Substitutions in a minibinder against an NYN domain-containing protein

The target is an NYN domain-containing protein from the Parcubacteria group.

Target sequence: MRLPGRIFFWGGGERGKMRKVAVLVDYENMILASVPAGQVIDFDSLMRSIRDEIGVVKVAMAFLPLGAFLSDQTIRNLDEVGIDCVACPRYDVAGTGKEKDKVDSRMIALAKKLFDEHSDVTDIAIISNDGDFTPLVTFFQHRGKTVTLFGLGEISGALKRVVDIVRIAPVKNS

Starting minibinder sequence: DDIEILKKIVEGFKASKSLPLEERKKLIEILIEIGKELSKRNPEVRIHVDFVLDYELYKFLKENQ

The two are predicted to dock like this:
Amino acid sequence: MRLPGRIFFWGGGERGKMRKVAVLVDYENMILASVPAGQVIDFDSLMRSIRDEIGVVKVAMAFLPLGAFLSDQTIRNLDEVGIDCVACPRYDVAGTGKEKDKVDSRMIALAKKLFDEHSDVTDIAIISNDGDFTPLVTFFQHRGKTVTLFGLGEISGALKRVVDIVRIAPVKNS
Amino acid sequence: DDIEILKKIVEGFKASKSLPLEERKKLIEILIEIGKELSKRNPEVRIHVDFVLDYELYKFLKENQ
């Protein structure tokens, strides 16, 4: 006696829902969280963990505030681990002579635009400790996306409370 | 320990702010040279140290324009 459903189940294995991930790296935040603490983030292991635990990486971007001061070597280092570098401008705060870092605002704005262009993305991986990303998490969750946070050390409590999944960014030399 | 050296490079840039400008420039040149050697010899820290050098030089140039 032959059960057709039995054959499909055995021979087909599981066909999971395809998960496609956009990776957004707040690079300055993560360097400032790691190096003064004597830690170095393992970006190869980070990207591998994302692929293994979440899904196919559709796009990966690191947001950096230096513009023309970014060396070619920094850009190539990120490219070698599969991360595109996005230069972010700094703005002078009106009349003060002090610059304000707009990485958070630029990351949020670009992530929203990429959602329109990559509507098949199911998951967002945010690599940051910064609680200023809470509105971005909510934006994606309202659109049915699962948001995973990778942080290191002192992660914002507000951010931890709103994301779907919290992970610790892997470090080298433990 | 190369990770500790990287931490000390960052600490050196921070400490340089209390120096007169000409002494600060000399220390910064030394820190950059140490960082470049660290980047060259150790791929495990390269991605961090190259950015640290970019970041700290940017801050120095902005502060002294």
């Amino acid at each position: 006696m032959r059960l057709p459903g039995r054959i499909f189940f055995w021979g087909g294995g599981e066909r999971g829902k395809m998960r496609k991930v956009a990776v957004l790296v707040d690079y300055e935040n993560m360097i400032l969280a790691s190096v003064p603490a004597g830690q170095v983030i393992d970006f190869d292991s980070l990207m591998r963990s994302i692929r293994d635990e979440i899904g196919v990486v559709k796009v990966a971007m690191a947001f950096l505030p230096l513009g023309a001061f970014l060396s070619d070597q920094t850009i190539r280092n990120l490219d070698e681990v599969g991360i595109d570098c996005v230069a972010c401008p700094r703005y002078d705060v009106a009349g003060t002579g002090k610059e304000k870092d707009k990485v958070d605002s630029r990351m949020i704005a670009l992530a929203k635009k990429l959602f329109d262009e990559h509507s098949d993305v199911t998951d967002i991986a945010i690599i940051s400790n910064d609680g200023d990303f809470t509105p971005l998490v909510t934006f994606f969750q309202h659109r049915g996306k699962t948001v995973t946070l990778f942080g290191l050390g002192e992660i914002s409590g507000a951010l931890k409370r709103v994301v779907d999944i919290v992970r610790i960014a892997p470090v080298k030399n433990s | 320990d190369d990770i500790e050296i990287l931490k000390k490079i960052v600490e050196g840039f921070k400490a340089s702010k209390s120096l007169p400008l000409e002494e600060r420039k000399k220390l910064i040149e030394i820190l950059i040279e140490i960082g470049k050697e660290l980047s060259k010899r150790n791929p495990e820290v390269r991605i961090h140290v190259d950015f640290v050098l970019d970041y700290e030089l940017y801050k120095f140039l902005k502060e002294n324009q």

Every structure and outcome here comes from prediction, and none from measurement.

Step 1 makes Glu44Ile and Val52Ala in the binder's third helix, and the pair is predicted to diminish binding sharply. In the starting design, Glu44 lies against target Lys172, while Val52 only grazes target Ile31. The variant cannot be placed reliably on the target. Removing an acid beside a lysine may contribute, but the two effects are not separated. The starting design remains the current lead.

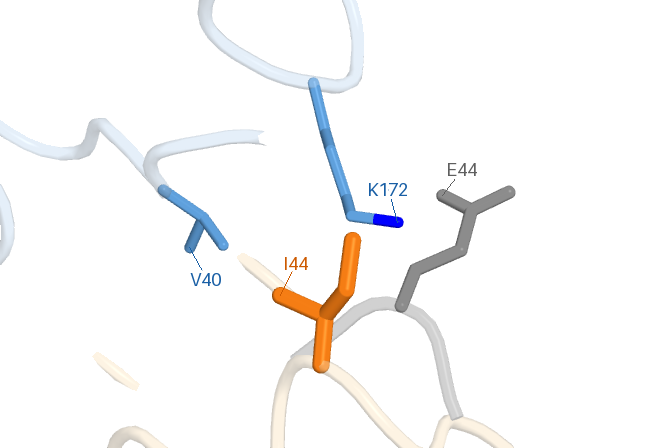
Glu44Ile laid onto the earlier pose, with the old side chain gray, the new one orange, and target Val40 and Lys172 blue. Throughout, dashed lines are the polar contacts of just the one model drawn; the discussion ignores those that don't recur across predictions.

Step 2 introduces Val45Leu and Ile47Met in the same helix, and the modelled interface improves greatly. Leu45 rests on target Val40, which valine hardly reached. Met47 keeps isoleucine's backbone hydrogen bond to target Tyr27 and its contacts with Phe43, Asn77 and Leu78, and adds packing against Tyr27 and Val81. Longer nonpolar side chains seem to fill this largely hydrophobic surface better, though the step credits neither alone. Both are carried into the current lead.

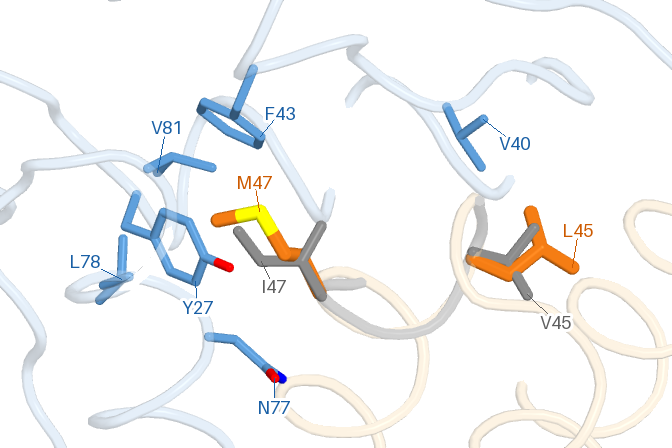
Ile47Met and Val45Leu among target Tyr27, Val40, Phe43, Asn77, Leu78 and Val81.

Step 3 combines Ile3Met with Met47Gln, which the calculation strongly disfavors. Ile3, in the binder's first helix, touches target Gly38 and Val40, and Met47 sits among target Tyr27, Phe43, Leu78 and Val81. No dependable complex emerges. Glutamine is about as long as methionine, but its amide probably suits these oily neighbors poorly; position 3 may share the cost.

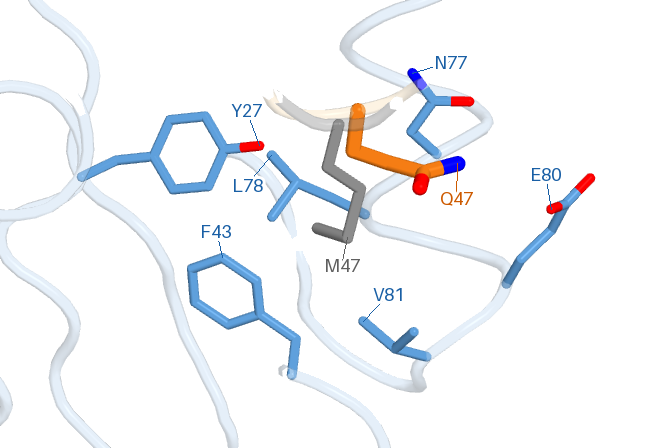
Met47Gln overlaid on the earlier pose, with target Tyr27, Phe43, Leu78 and Val81.

With Asp50Asn and Tyr55Lys in step 4, the design is predicted to bind much more weakly. In the current lead's third helix, Asp50 hydrogen-bonds to target Asn77 and touches Gln73, while Tyr55 hydrogen-bonds to target Glu28 and leans on Leu32. The variant's placement is uncertain, so nothing shows that lysine pairs with Glu28. Either the lost charge or the lost ring could be responsible.

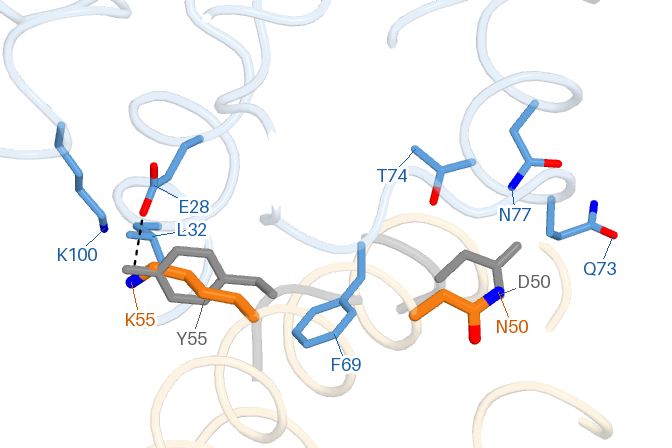
Tyr55Lys and Asp50Asn near target Glu28, Leu32, Gln73 and Asn77.

Step 5 makes Leu57Lys in the third helix, and this is predicted to boost binding. Neither side chain has a lasting contact with the target. Elsewhere, binder Ile3 gains contact with target Lys172, and binder His48 loses a hydrogen bond to target Ser34. These shifts do not clearly explain the gain. Lys57 joins the current lead.

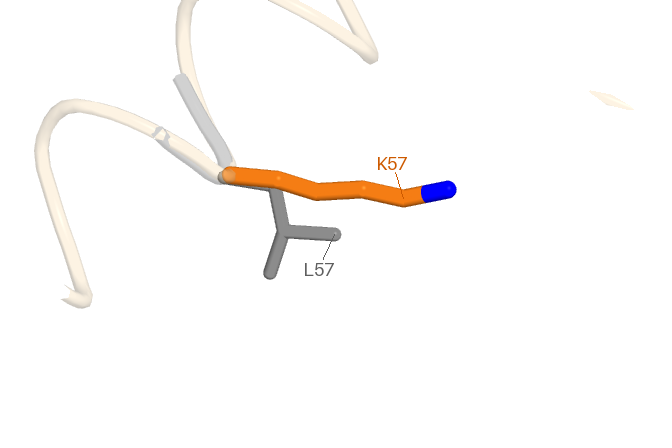
Leu57Lys, with no target residue near enough to draw.

Step 6 pairs Leu6Val with Asp54Ile, and the modelled interface deteriorates severely. Leu6, in the first helix, lies on target Val35. Asp54, in the third, hydrogen-bonds to the backbone of target Ser71 and to the Ser71 and Thr74 side chains. An isoleucine side chain cannot form these bonds, a likely reason that the variant finds no convincing position, although shortening Leu6 may also matter.

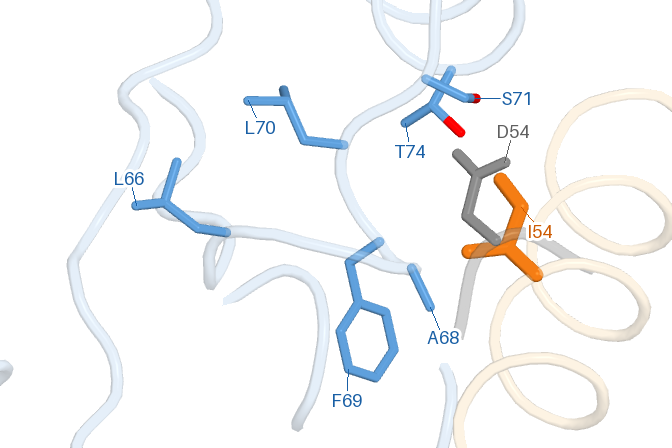
Asp54Ile beside target Phe69, Leu70, Ser71 and Thr74.

In step 7, Ile3Val alone is predicted to diminish binding greatly. Ile3 reaches target Gly38 and Val40 as well as the target's tail, Lys172 through Ser174. With valine, the complex is no longer predicted with confidence. The fit here may depend on isoleucine's exact shape, but the contacts hardly account for so large a response to losing one carbon.

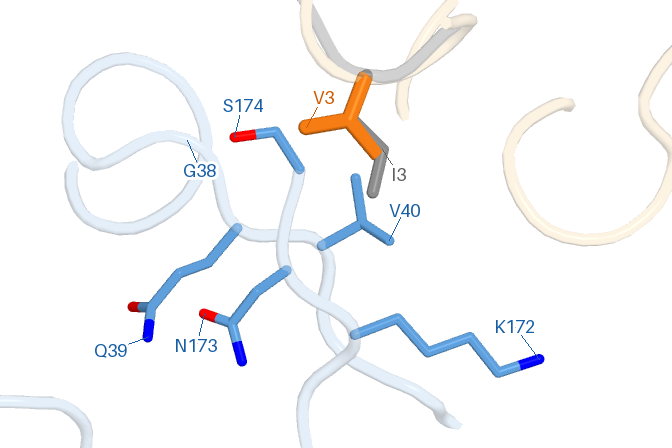
Ile3Val laid onto the earlier pose, with target Gly38, Val40 and Lys172 through Ser174.

Step 8 tries His48Asn in the third helix and is heavily disfavored by the calculation. His48 nestles among target Ile31, Val35, Val40, Ile41 and Phe43 and hydrogen-bonds to the Ile41 backbone. The variant yields no trustworthy arrangement. Asparagine can form hydrogen bonds too, but presumably lacks the reach and ring surface to fill this site.

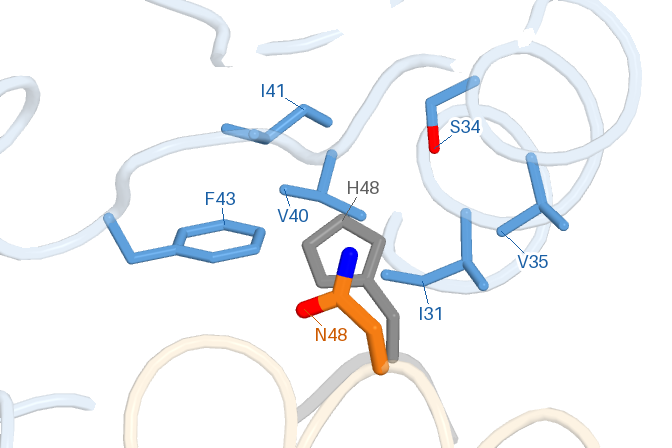
His48Asn overlaid on the earlier pose, among target Ile31, Val35, Val40, Ile41 and Phe43.

Step 9 brings Asp1Asn and His48Ile, and the variant is predicted to bind far more weakly. Asp1, in the binder's opening loop, touches target Ser174; the new contacts cannot be read because the placement is unreliable. Isoleucine matches the nonpolar surroundings of His48 but cannot supply its bond to target Ile41. Alongside step 8, this suggests that the site needs both bulk and a polar atom, though Asp1Asn clouds the comparison.

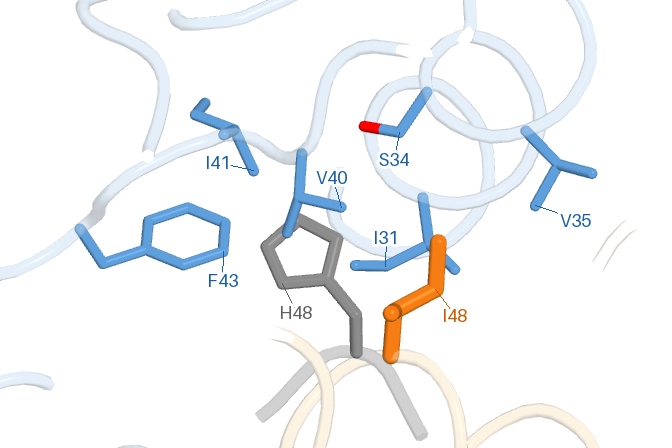
His48Ile with target Ile31, Ser34, Val35, Val40, Ile41 and Phe43.

After Asp1Phe and Ile3Leu in step 10, the modelled interface deteriorates sharply. Phe1 spreads over target Val40 and Lys172 through Ser174, where aspartate met only Ser174. Leu3 keeps target Gly38 and Val40 and adds Gln39, but leaves the tail. Hydrogen bonds appear elsewhere, yet binder Glu44 loses its salt bridge to target Lys172, and binder His48 and Phe51 lose target Phe43 and Leu66, respectively. The new contacts may come at the expense of more useful ones. The design from step 5 remains the current lead.

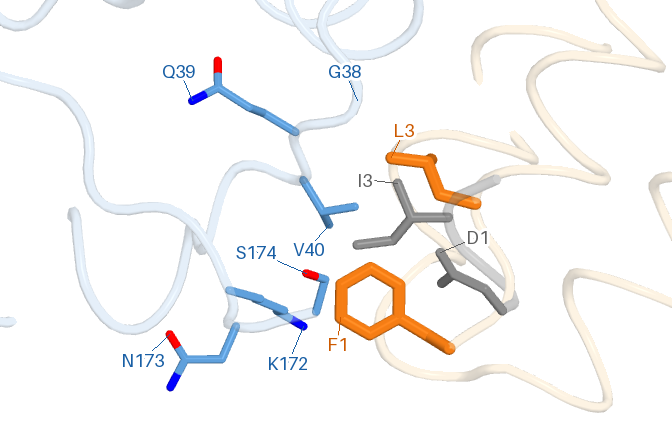
Ile3Leu and Asp1Phe with target Gly38 through Val40 and Lys172 through Ser174.

Step 11 makes Ser18Lys and Glu44Asp, giving a design predicted to bind more tightly. Position 18, in the first helix, has no persistent target contact before or after. Asp44 keeps glutamate's packing and salt bridge with target Lys172 on a shorter side chain, while binder Asp1 and Ile3 shed contacts with the target's tail. A less flexible acid might help, but the contacts do not establish why the pair gains. Both substitutions enter the current lead.

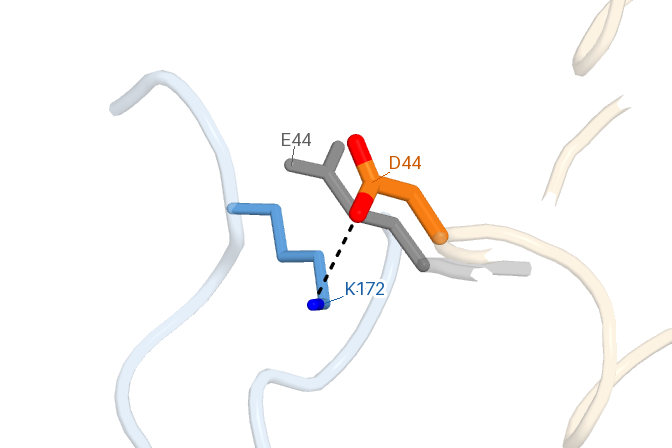
Glu44Asp beside target Lys172.

Step 12 places Leu6Tyr and Lys7Ile in the first helix and is disfavored by the calculation. Old and new residues all touch target Val35, and Tyr6 also reaches Val40. However, binder Met47 loses its backbone bond to target Tyr27, and binder His48 and Phe51 part from target Val35 and Leu66, respectively. Extra bulk on the first helix may disturb the seating of the third.

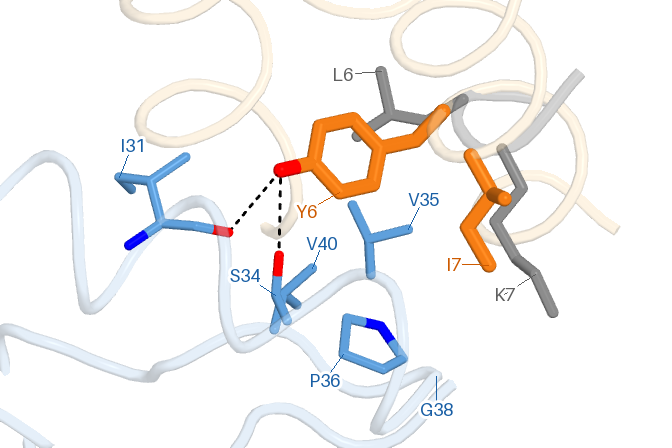
Leu6Tyr and Lys7Ile near target Ser34, Val35, Pro36 and Val40.

In step 13, Asp54Thr and Tyr58His are predicted to diminish binding substantially. Asp54 bonds to target Ser71 and Thr74, and Tyr58, a turn further along, covers target Leu66 and Phe69 and hydrogen-bonds to Arg90. The variant has no well-defined position. Threonine probably cannot reproduce the carboxylate's bonds, and histidine offers less reach than tyrosine, but their separate costs are unknown.

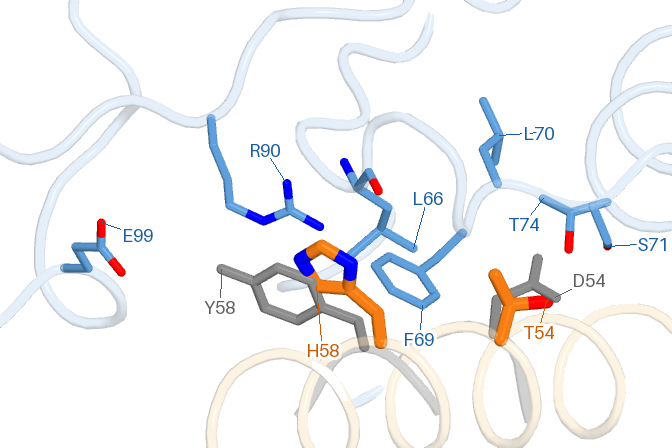
Asp54Thr and Tyr58His laid onto the earlier pose, with target Leu66, Phe69, Ser71, Thr74 and Arg90.

Step 14 makes Leu45Glu, and the modelled interface deteriorates drastically. Leu45 rests against target Val40, whereas the glutamate variant gives no credible complex. A carboxylate there would likely shed water beside a nonpolar side chain, a cost that nearby target Lys172 apparently does not offset.

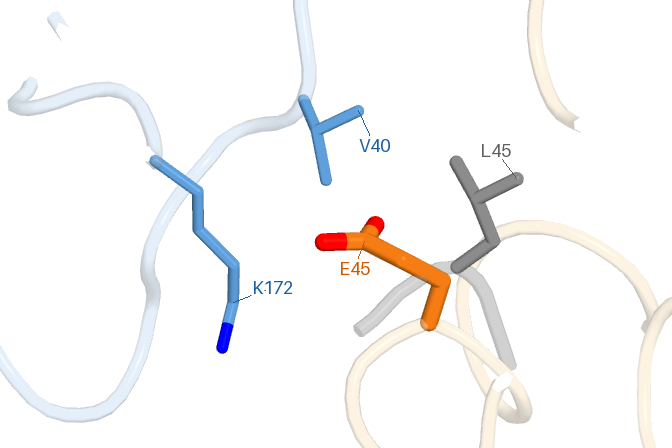
Leu45Glu overlaid on the earlier pose, beside target Val40 and Lys172.

Phe51Leu, in step 15, leaves the design predicted to bind much more weakly. From the middle of the third helix, Phe51 spans target Tyr27, Glu28 and Ile31 on one side and Leu64 and Leu66 on the other. Leucine gives no reliable docking. Hydrophobicity alone seems insufficient, and the broad, flat ring may be needed to bridge these segments.

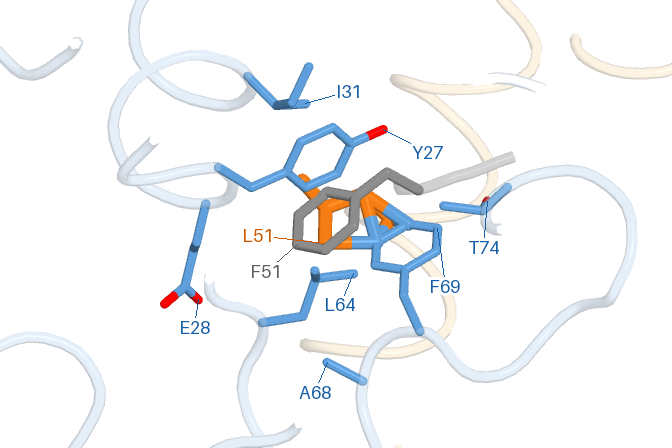
Phe51Leu among target Tyr27, Glu28, Ile31 and Leu64.

Step 16 restores a starting residue with Met47Ile, which the calculation strongly disfavors. Ile47 keeps the backbone bond to target Tyr27 and contacts with Tyr27, Phe43, Asn77 and Leu78, but misses Val81. Binder His48, Tyr58 and Leu61 also lose packing against target Val35, Arg90 and Phe69, respectively. Because Leu45 stays, this isolates a benefit of methionine, plausibly that its unbranched chain reaches further and lets the whole helix settle.

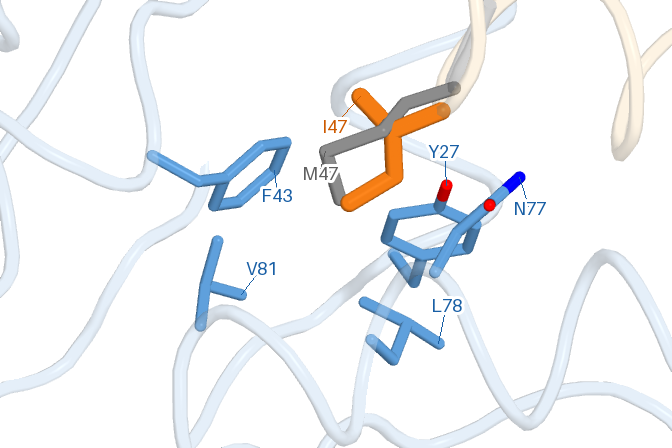
Met47Ile with target Tyr27, Phe43, Asn77, Leu78 and Val81.

Step 17 joins Phe51Ile with Tyr55Phe and is predicted to diminish binding steeply. Phe55 retains tyrosine's contacts with target Glu28 and Leu32. Ile51 stays on the target helix bearing Tyr27, Glu28 and Ile31 and adds Leu32, but loses Leu64 and Leu66. The binder shifts, and its Met47 no longer bonds to target Tyr27. This fits a bridging role for Phe51, although the missing hydroxyl at position 55 could contribute.

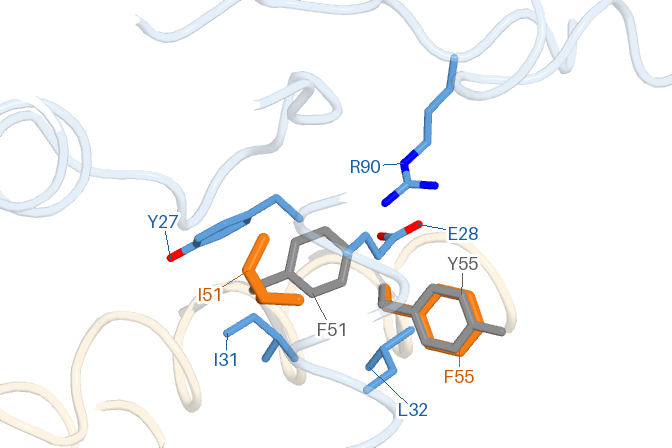
Phe51Ile and Tyr55Phe with target Tyr27, Glu28, Ile31 and Leu32, the old binder laid onto the new pose.

With Asp50Ile and Asp54Gln in step 18, the modelled interface deteriorates greatly. The aspartates face a polar stretch of the target, Asp50 bonding to Asn77 and Asp54 to Ser71 and Thr74. The variant's location is unresolved. Isoleucine offers no side-chain hydrogen bonds, and glutamine is longer and neutral, so either could upset this network.

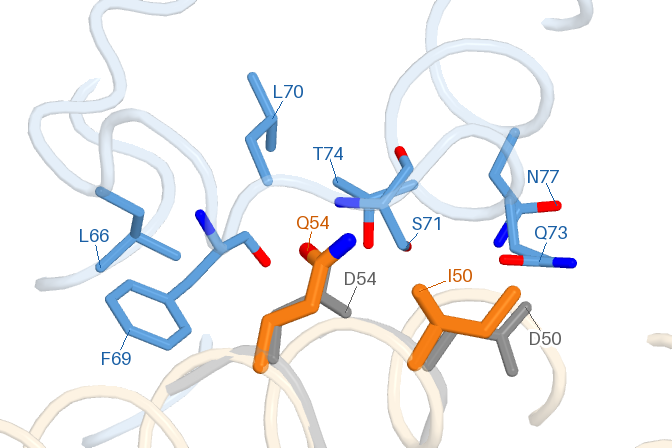
Asp54Gln and Asp50Ile overlaid on the earlier pose, with target Ser71, Gln73, Thr74 and Asn77.

Step 19 makes Asp50Trp and Phe51Glu, and the result is predicted to bind far more weakly. Trp50 still touches target Gln73 but lacks the bond to Asn77. The binder moves, so that Glu51 meets target Ile31, Val40, Ile41 and Phe43 and bonds to the Ile41 backbone, where binder His48 sat. First-helix contacts with target Val35 and Gly38 are lost. Placing a charge on a nonpolar patch and a large ring on a polar one probably drives the rearrangement.

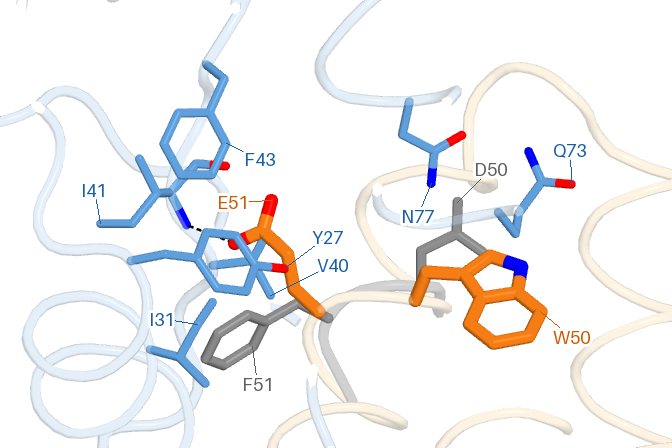
Phe51Glu and Asp50Trp with target Ile31, Ile41, Phe43, Gln73 and Asn77, the old binder laid onto the new pose.

The best design overall is that of step 11, carrying Ser18Lys, Glu44Asp, Val45Leu, Ile47Met and Leu57Lys. Its interface is modelled with confidence, and it is predicted to bind much more tightly than the start.

Final sequence: DDIEILKKIVEGFKASKKLPLEERKKLIEILIEIGKELSKRNPDLRMHVDFVLDYEKYKFLKENQ

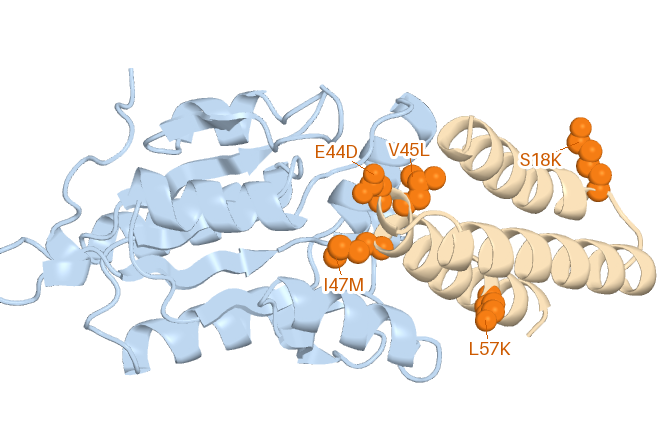
The whole final complex, with the target pale blue, the binder pale orange, and side chains that differ from the start as orange spheres.

The predictions favor a binder whose third helix carries most of the interface. Single substitutions give the clearest preferences: a long, flexible methionine at 47 reaching target Val81, a nonpolar leucine at 45 on target Val40, a histidine at 48 that both fills its site and bonds to the target's Ile41 backbone, and a phenylalanine at 51 spanning target Tyr27 to Leu66. On the first helix, they favor isoleucine at 3 beside target Gly38 and Val40.

Paired substitutions, which are less conclusive, support aspartates at 50 and 54 facing target Asn77, Ser71 and Thr74, an acid at 44 for target Lys172, and tyrosines at 55 and 58 lying on target Leu32 and Phe69, respectively. Lysine is favored at 57 without any steady target contact, while lysine at 18 is supported only together with Asp44.

The calculation disfavors shrinking the closely fitted side chains, putting charges or amides against the hydrophobic patch, and designs that replace the aspartates at 50 and 54. Variants with added bulk at binder positions 1 or 6 also fare worse despite new contacts, which suggests that extra contact at the edge is worth little if it unsettles the third helix.